Q: The target is a 4-oxalocrotonate tautomerase family protein from Actinomycetota: MPLVNVHMATGRSPEQKKALLTAITDAMEEHLGTPRESVRVWISEFPPTDYMAAGELLVDKQARLAGEVRRD

The starting design is a 90-residue minibinder: DDDFDFVYINLTDGKFNLEIEIERLDENNEEANYVRIKASYKGDGGLELEEEVEEKRVKPLSAKDFKEIIKRHSKFAKNMKKKIEKAKKQ

Folding the sequences together gives this model.
Amino acid sequence: MPLVNVHMATGRSPEQKKALLTAITDAMEEHLGTPRESVRVWISEFPPTDYMAAGELLVDKQARLAGEVRRD
Amino acid sequence: DDDFDFVYINLTDGKFNLEIEIERLDENNEEANYVRIKASYKGDGGLELEEEVEEKRVKPLSAKDFKEIIKRHSKFAKNMKKKIEKAKKQ
Repeated sequence: MPLVNVHMATGRSPEQKKALLTAITDAMEEHLGTPRESVRVWISEFPPTDYMAAGELLVDKQARLAGEVRRD
Repeated sequence: DDDFDFVYINLTDGKFNLEIEIERLDENNEEANYVRIKASYKGDGGLELEEEVEEKRVKPLSAKDFKEIIKRHSKFAKNMKKKIEKAKKQ
């Protein structure tokens, strides 16, 4: 039975998350041929302080890029 | 903010693994926007196969875009499964 984990930083609304989970479920049924009743998908959220890649915390990367990106 | 700036999706059935990594950190810099797709298989007898594809994107991803990404993944996953089957017969 296929399992789908979605890992993302916090900050998305419940409506955005529902749309994502629904889209994944629909796509697995349509494109992977998984029976809809067999699809299991969930979101694991983490604060940006709790994810590190290449030695850099996500929170620090976000702050660094925000300082480099134009502001409107 | 409506776009998905940092999403990691993992689909597995125990031996086959499909990972989708999405990074959307600077809409004006193509190199800071990408979708990375990795398929891997760890089978009996030490058989391991791995393929990875990266695609640059210039605009935010919506829920509809995830359907298209998963559609591309199904083709990528099917191709990887064919390679596994071929390797086992040889």

Where do they meet?

A: The binder's first strand pairs with the target strand at Leu3, Asn5 and His7. Its helix lies along the target helix from Ala19 to His31, its opening loop sets Phe4 against target Met8, Arg12, Gln16 and Leu20, and its second strand reaches target Lys61 and Leu65. All structures and outcomes here are computed rather than measured, with effects judged by comparing modelled interfaces. Each candidate is compared with the parent, the best design so far.

Q: What comes of editing Asn10 to Asp and Asp13 to Phe in the binder's first strand?

A: This candidate is predicted to bind far better and becomes the parent. Position 10 keeps its backbone hydrogen bond with target Asn5. Asp13 has no stable contact, whereas Phe13 rests against target Pro2, Leu32 and Thr34. Covering that largely nonpolar patch is a plausible reason, though neither edit is tested alone.

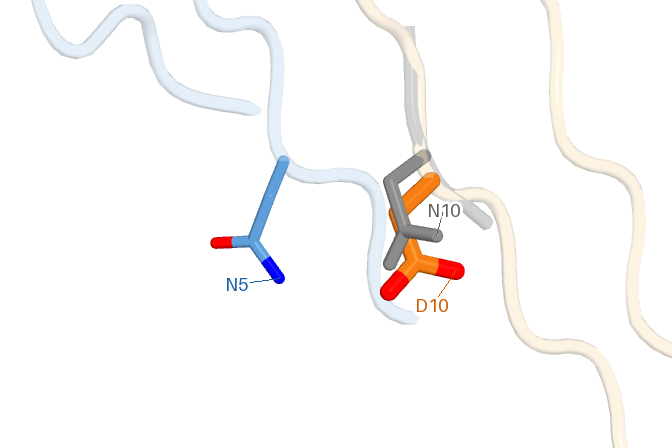
Asn10 to Asp beside target Asn5, with the old side chain gray, the new one orange and target residues blue. Here and below, any dashes link polar atoms that lie close in one sampled model; the description keeps to bonds found in a majority of the models.

Q: And Phe6 to Glu, in the same strand?

A: The edit is predicted to boost binding and is kept. Phe6 lies against target Leu58 and Lys61. Glu6 still meets Leu58 and forms a salt bridge with Lys61, so a complementary charge seems to suit this spot.

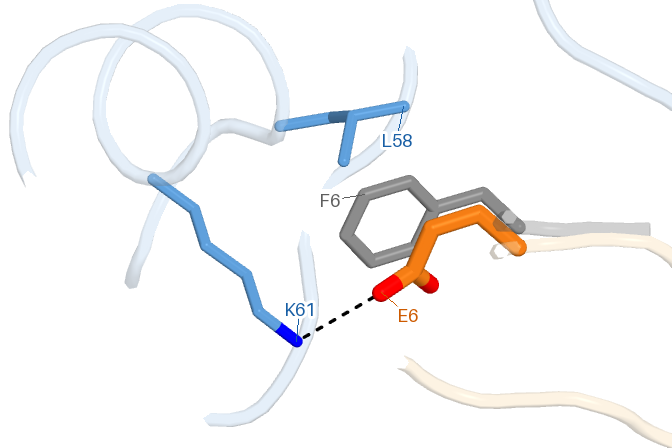
Phe6 to Glu, with target Leu58 and Lys61.

Q: What about Asp2 to Phe, Glu6 to Met, Tyr8 to Asp and Phe16 to Ile?

A: Together they are predicted to be very damaging, and the parent stays. The binder cannot be placed reliably, so the new contacts are unknown. Giving up the Glu6 salt bridge, the Tyr8 ring on target His7 or the second-strand Phe16 ring on target Leu32 could each matter.

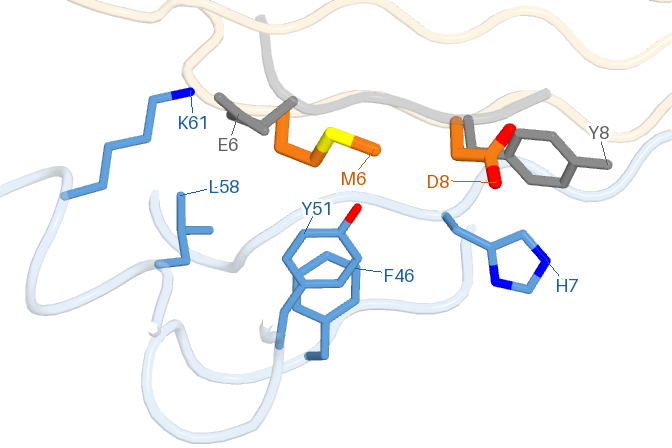
Glu6 to Met and Tyr8 to Asp, with target His7, Phe46, Tyr51, Leu58 and Lys61.

Q: How do Glu23 to Asn in the second strand and Phe66 to Trp in the helix fare?

A: They give a much poorer predicted binder and are dropped. In the parent, Glu23 grazes target Lys61 and Phe66 sits on target Leu20. Tryptophan may be too bulky there, but with two edits and no trustworthy structure, that is a guess.

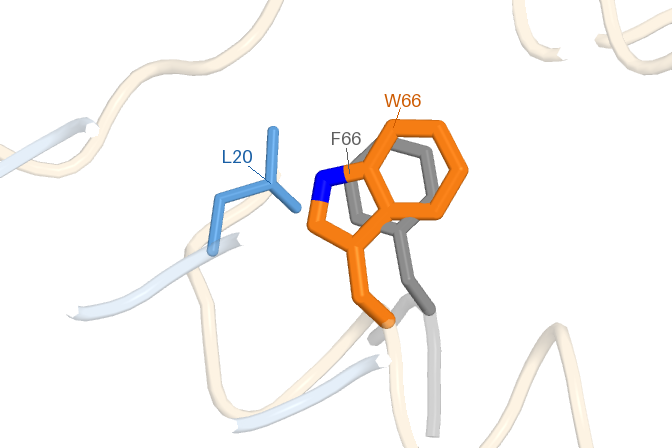
Phe66 to Trp, with target Leu20.

Q: What does Leu11 to Val do in the first strand?

A: It is predicted to diminish binding, so Leu11 stays. Both side chains touch target Val4 and Met28, but binder Phe16 loses its contact with target Leu32. The shorter valine probably fills this hydrophobic space less completely.

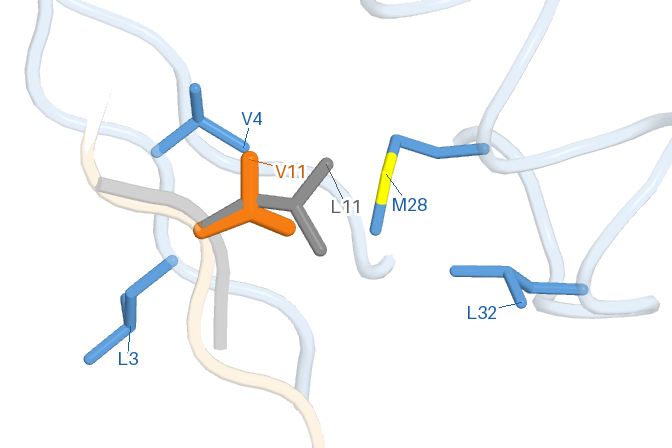
Leu11 to Val, with target Leu3, Val4, Met28 and Leu32.

Q: And Ile70 to Ser, in the helix?

A: The candidate is predicted to bind far worse and is set aside. Ile70 nestles against target Ile24 and Ala27, while with serine no dependable arrangement emerges. A small polar group presumably cannot replace that nonpolar packing between the helices.

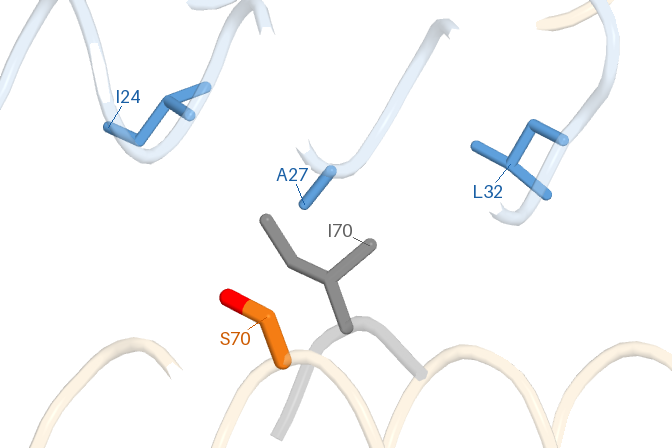
Ile70 to Ser, laid onto the parent's pose, with target Ile24, Ala27 and Leu32.

Q: What happens with Asp1 to Tyr, Phe4 to Asp, Phe16 to Tyr and Lys67 to Leu?

A: Predicted binding diminishes sharply, and none is kept. The candidate's placement is uncertain. In the parent, Asp1 bonds through backbone to target Gln16, Phe16 touches target Leu32, and Lys67 lies on target Ala23 and Ala27. Replacing the well-packed Phe4 ring with a charge is a likely cost, but is not isolated.

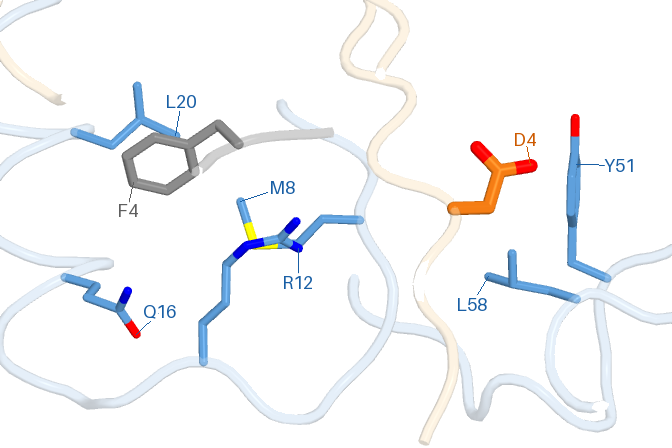
Phe4 to Asp, laid onto the parent's pose, with target residues including Met8, Arg12, Gln16 and Leu20.

Q: How about Asp5 to Val, in the opening loop?

A: It is predicted to be highly damaging, so Asp5 remains. The backbone hydrogen bond to target Arg12 survives, but the salt bridge to it is gone. Other contacts shift too, yet the lost charge pair is the most direct explanation.

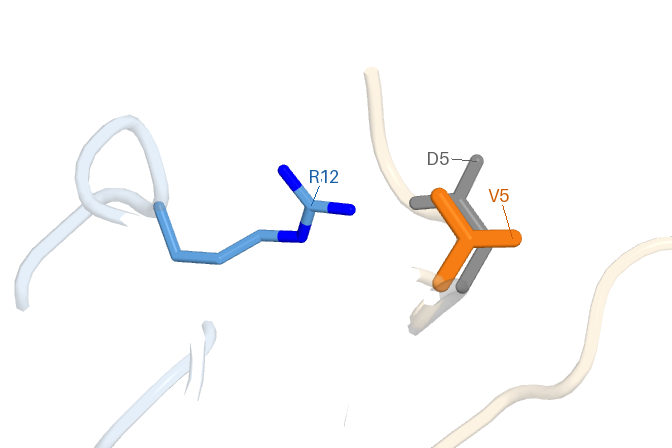
Asp5 to Val, with target Arg12.

Q: What of Glu27 to Asp in the second strand, with Phe66 to Ile, Ser74 to Leu and Phe76 to Asn in the helix?

A: This is a better predicted binder, and all four edits carry forward. Ile66 keeps the contact with target Leu20. Leu74 meets target His31, where serine meets both His31 and Leu32. Positions 27 and 76 have no lasting contact before or after. Binder Lys67 gains target Asp26 and a salt bridge with target Glu30, and binder Lys71 gains target Ala27. The helix may sit better, though no single edit can take the credit.

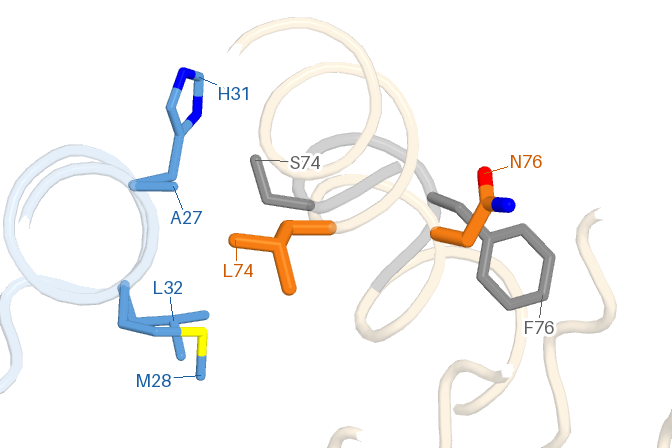
Ser74 to Leu and Phe76 to Asn, with target Ala27, Met28, His31 and Leu32.

Q: And Tyr8 to Phe in the first strand, with Lys56 to Ile in the fourth?

A: The pair is predicted to be tolerated, with no clear gain, so the parent stays. Phe8 keeps the backbone bond and packing with target His7 and adds target Phe46 and Tyr51, while position 56 stays out of contact. Binder Glu23 loses its salt bridge to target Lys61, perhaps offsetting the additions.

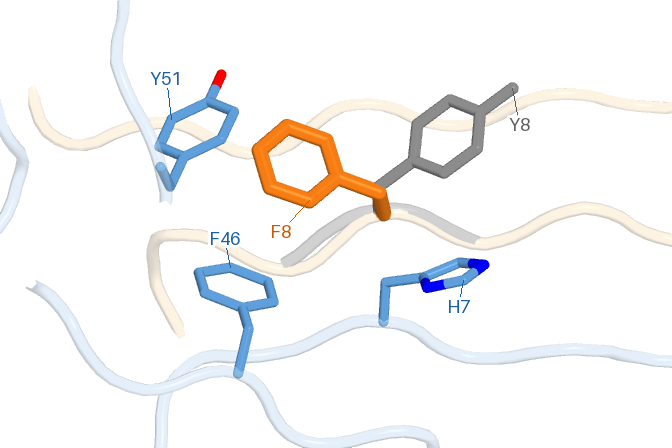
Tyr8 to Phe, with target His7, Phe46 and Tyr51.

Q: What follows from Phe4 to Glu with Leu74 to Ser?

A: The candidate is predicted to bind much worse and is discarded. Ser74 still reaches target His31, but Glu4 only brushes target Arg12, giving up Met8, Gln16 and Leu20. Binder Asp5 also loses its salt bridge, so the loop looks the likelier source of harm.

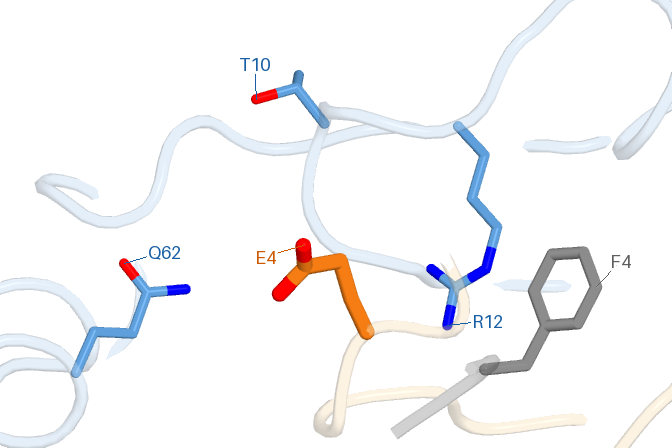
Phe4 to Glu, with the old binder laid onto the new pose, near target Thr10, Arg12 and Gln62.

Q: And Asp2 to Asn, in that loop?

A: It is predicted to be neutral and is not adopted. Either residue only skims target Gln16, suggesting that this charge matters little.

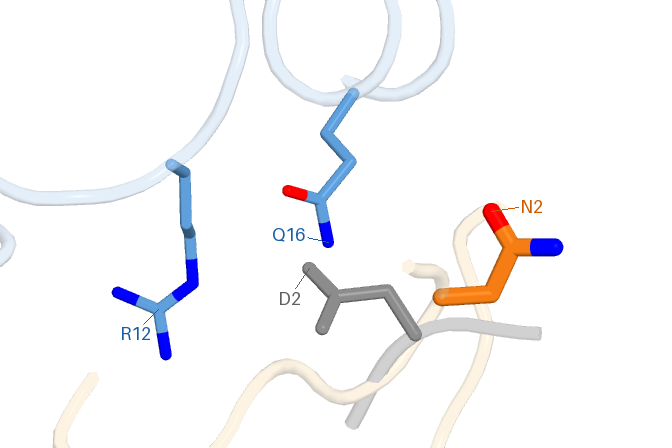
Asp2 to Asn, with target Arg12 and Gln16.

Q: How do Asp10 to Asn, Asp26 to His, Lys67 to Leu and Lys75 to Glu fare?

A: They are predicted to diminish binding, and the parent stands. Position 10 keeps its backbone bond, and His26 trades a like-charge approach to target Glu68 for contact with target Leu65. However, Leu67 loses target Asp26 and the Glu30 salt bridge, and Glu75 scarcely reaches target His31, where lysine packs. Removing positive charge opposite an acidic helix may outweigh any relief.

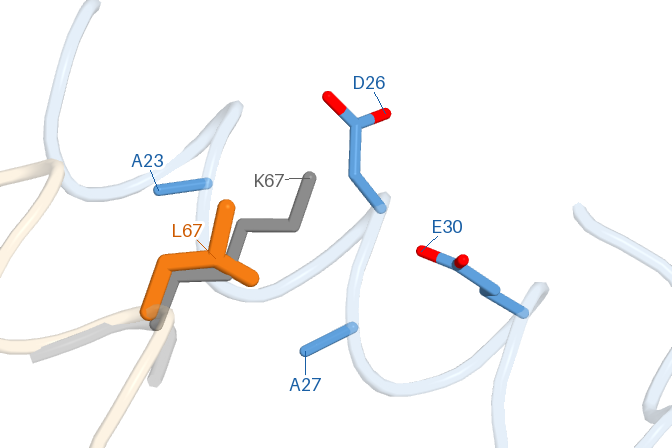
Lys67 to Leu, with target Ala23, Asp26, Ala27 and Glu30.

Q: What about Lys64 to Asp, in the helix?

A: It is predicted to be tolerated without benefit, leaving the parent unchanged. Neither side chain holds a target contact, which probably explains why the charge can be reversed.

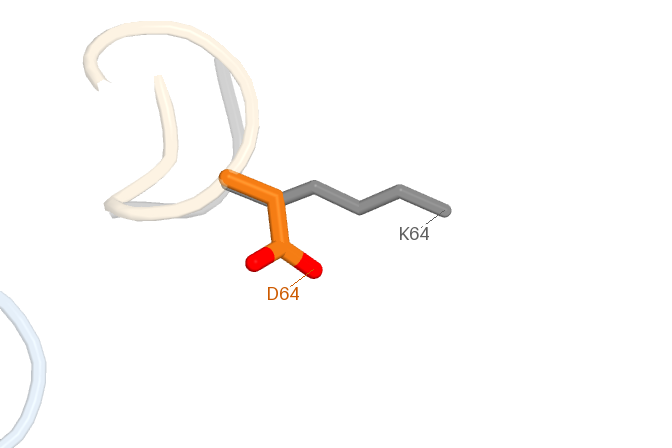
Lys64 to Asp, with no target residue near enough to draw.

Q: And Arg24 to Pro in the second strand, with Glu31 to Asp in the third?

A: This is a poorer predicted binder and is not kept. Arg24 has a backbone hydrogen bond to target Lys61 and leans on Leu65, whereas proline merely grazes Lys61. Proline also tends to distort strands. Asp31 avoids the approach Glu31 makes to target Glu68, apparently without compensating.

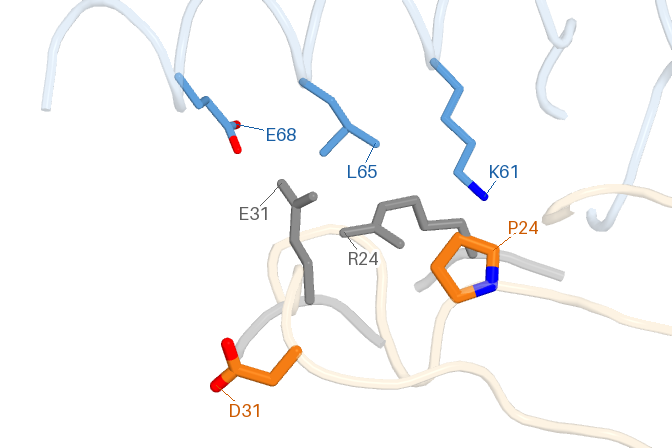
Arg24 to Pro and Glu31 to Asp, with target Lys61, Leu65 and Glu68.

Q: What do Phe4 to Asp and Asp26 to Asn do?

A: They are predicted to be severely damaging and are dropped. Asn26 meets target Glu68 without a like charge, which looks harmless. Asp4 retains only a faint touch on target Arg12, and binder Asp5 loses its backbone bond there, again pointing to the missing ring.

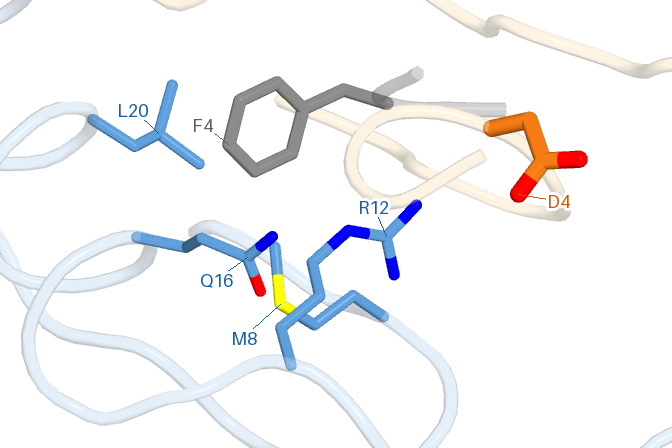
Phe4 to Asp, with target Met8, Arg12, Gln16 and Leu20.

Q: How about Asp10 to Asn, Phe13 to Tyr, Asp27 to Pro and Leu74 to Ser?

A: The candidate is predicted to bind worse, so the parent stays. Asn10 keeps the strand pairing, Tyr13 adds a hydrogen bond to the backbone of target Leu32, Pro27 gains target Arg64 and Leu65, and Ser74 adds target Leu32. These contacts do not explain the decline, though binder Lys71 losing target Ala27 and Glu30 might contribute.

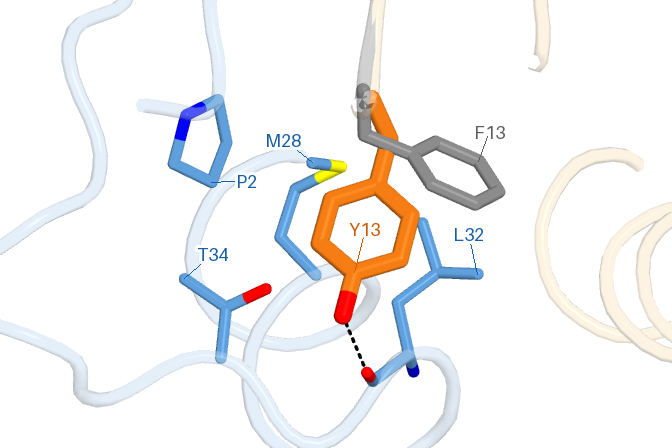
Phe13 to Tyr, with target Pro2, Met28, Leu32 and Thr34.

Q: Which design is best overall?

A: It carries Phe6 to Glu, Asn10 to Asp, Asp13 to Phe, Glu27 to Asp, Phe66 to Ile, Ser74 to Leu and Phe76 to Asn: DDDFDEVYIDLTFGKFNLEIEIERLDDNNEEANYVRIKASYKGDGGLELEEEVEEKRVKPLSAKDIKEIIKRHLKNAKNMKKKIEKAKKQ

It is predicted to bind far better than the start, with a confidently modelled interface.

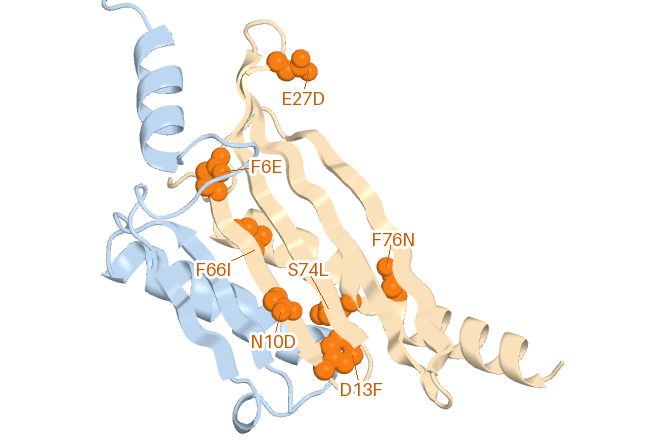
The final complex, with the target pale blue, the binder pale orange and side chains that differ from the start as orange spheres.

Q: What does this target want from a binder?

A: The predictions favor a strand paired with target Leu3 to His7, supported by nonpolar side chains on the binder: Phe4 in the loop, leucine over valine at 11, and Ile70 in the helix. Phe13, Ile66 and Leu74 fit this pattern, though they arrive alongside other edits. Around that core, the predictions favor complementary charges, with Asp5 facing target Arg12, Glu6 facing target Lys61, and probably Lys67 and Lys71 facing target Glu30.

Binder positions 2 and 64 appear permissive, and position 8 accepts Tyr or Phe. The predictions disfavor valine at 5 and serine at 70 and, from combined edits only, acidic residues at 4, proline at 24 and tryptophan at 66.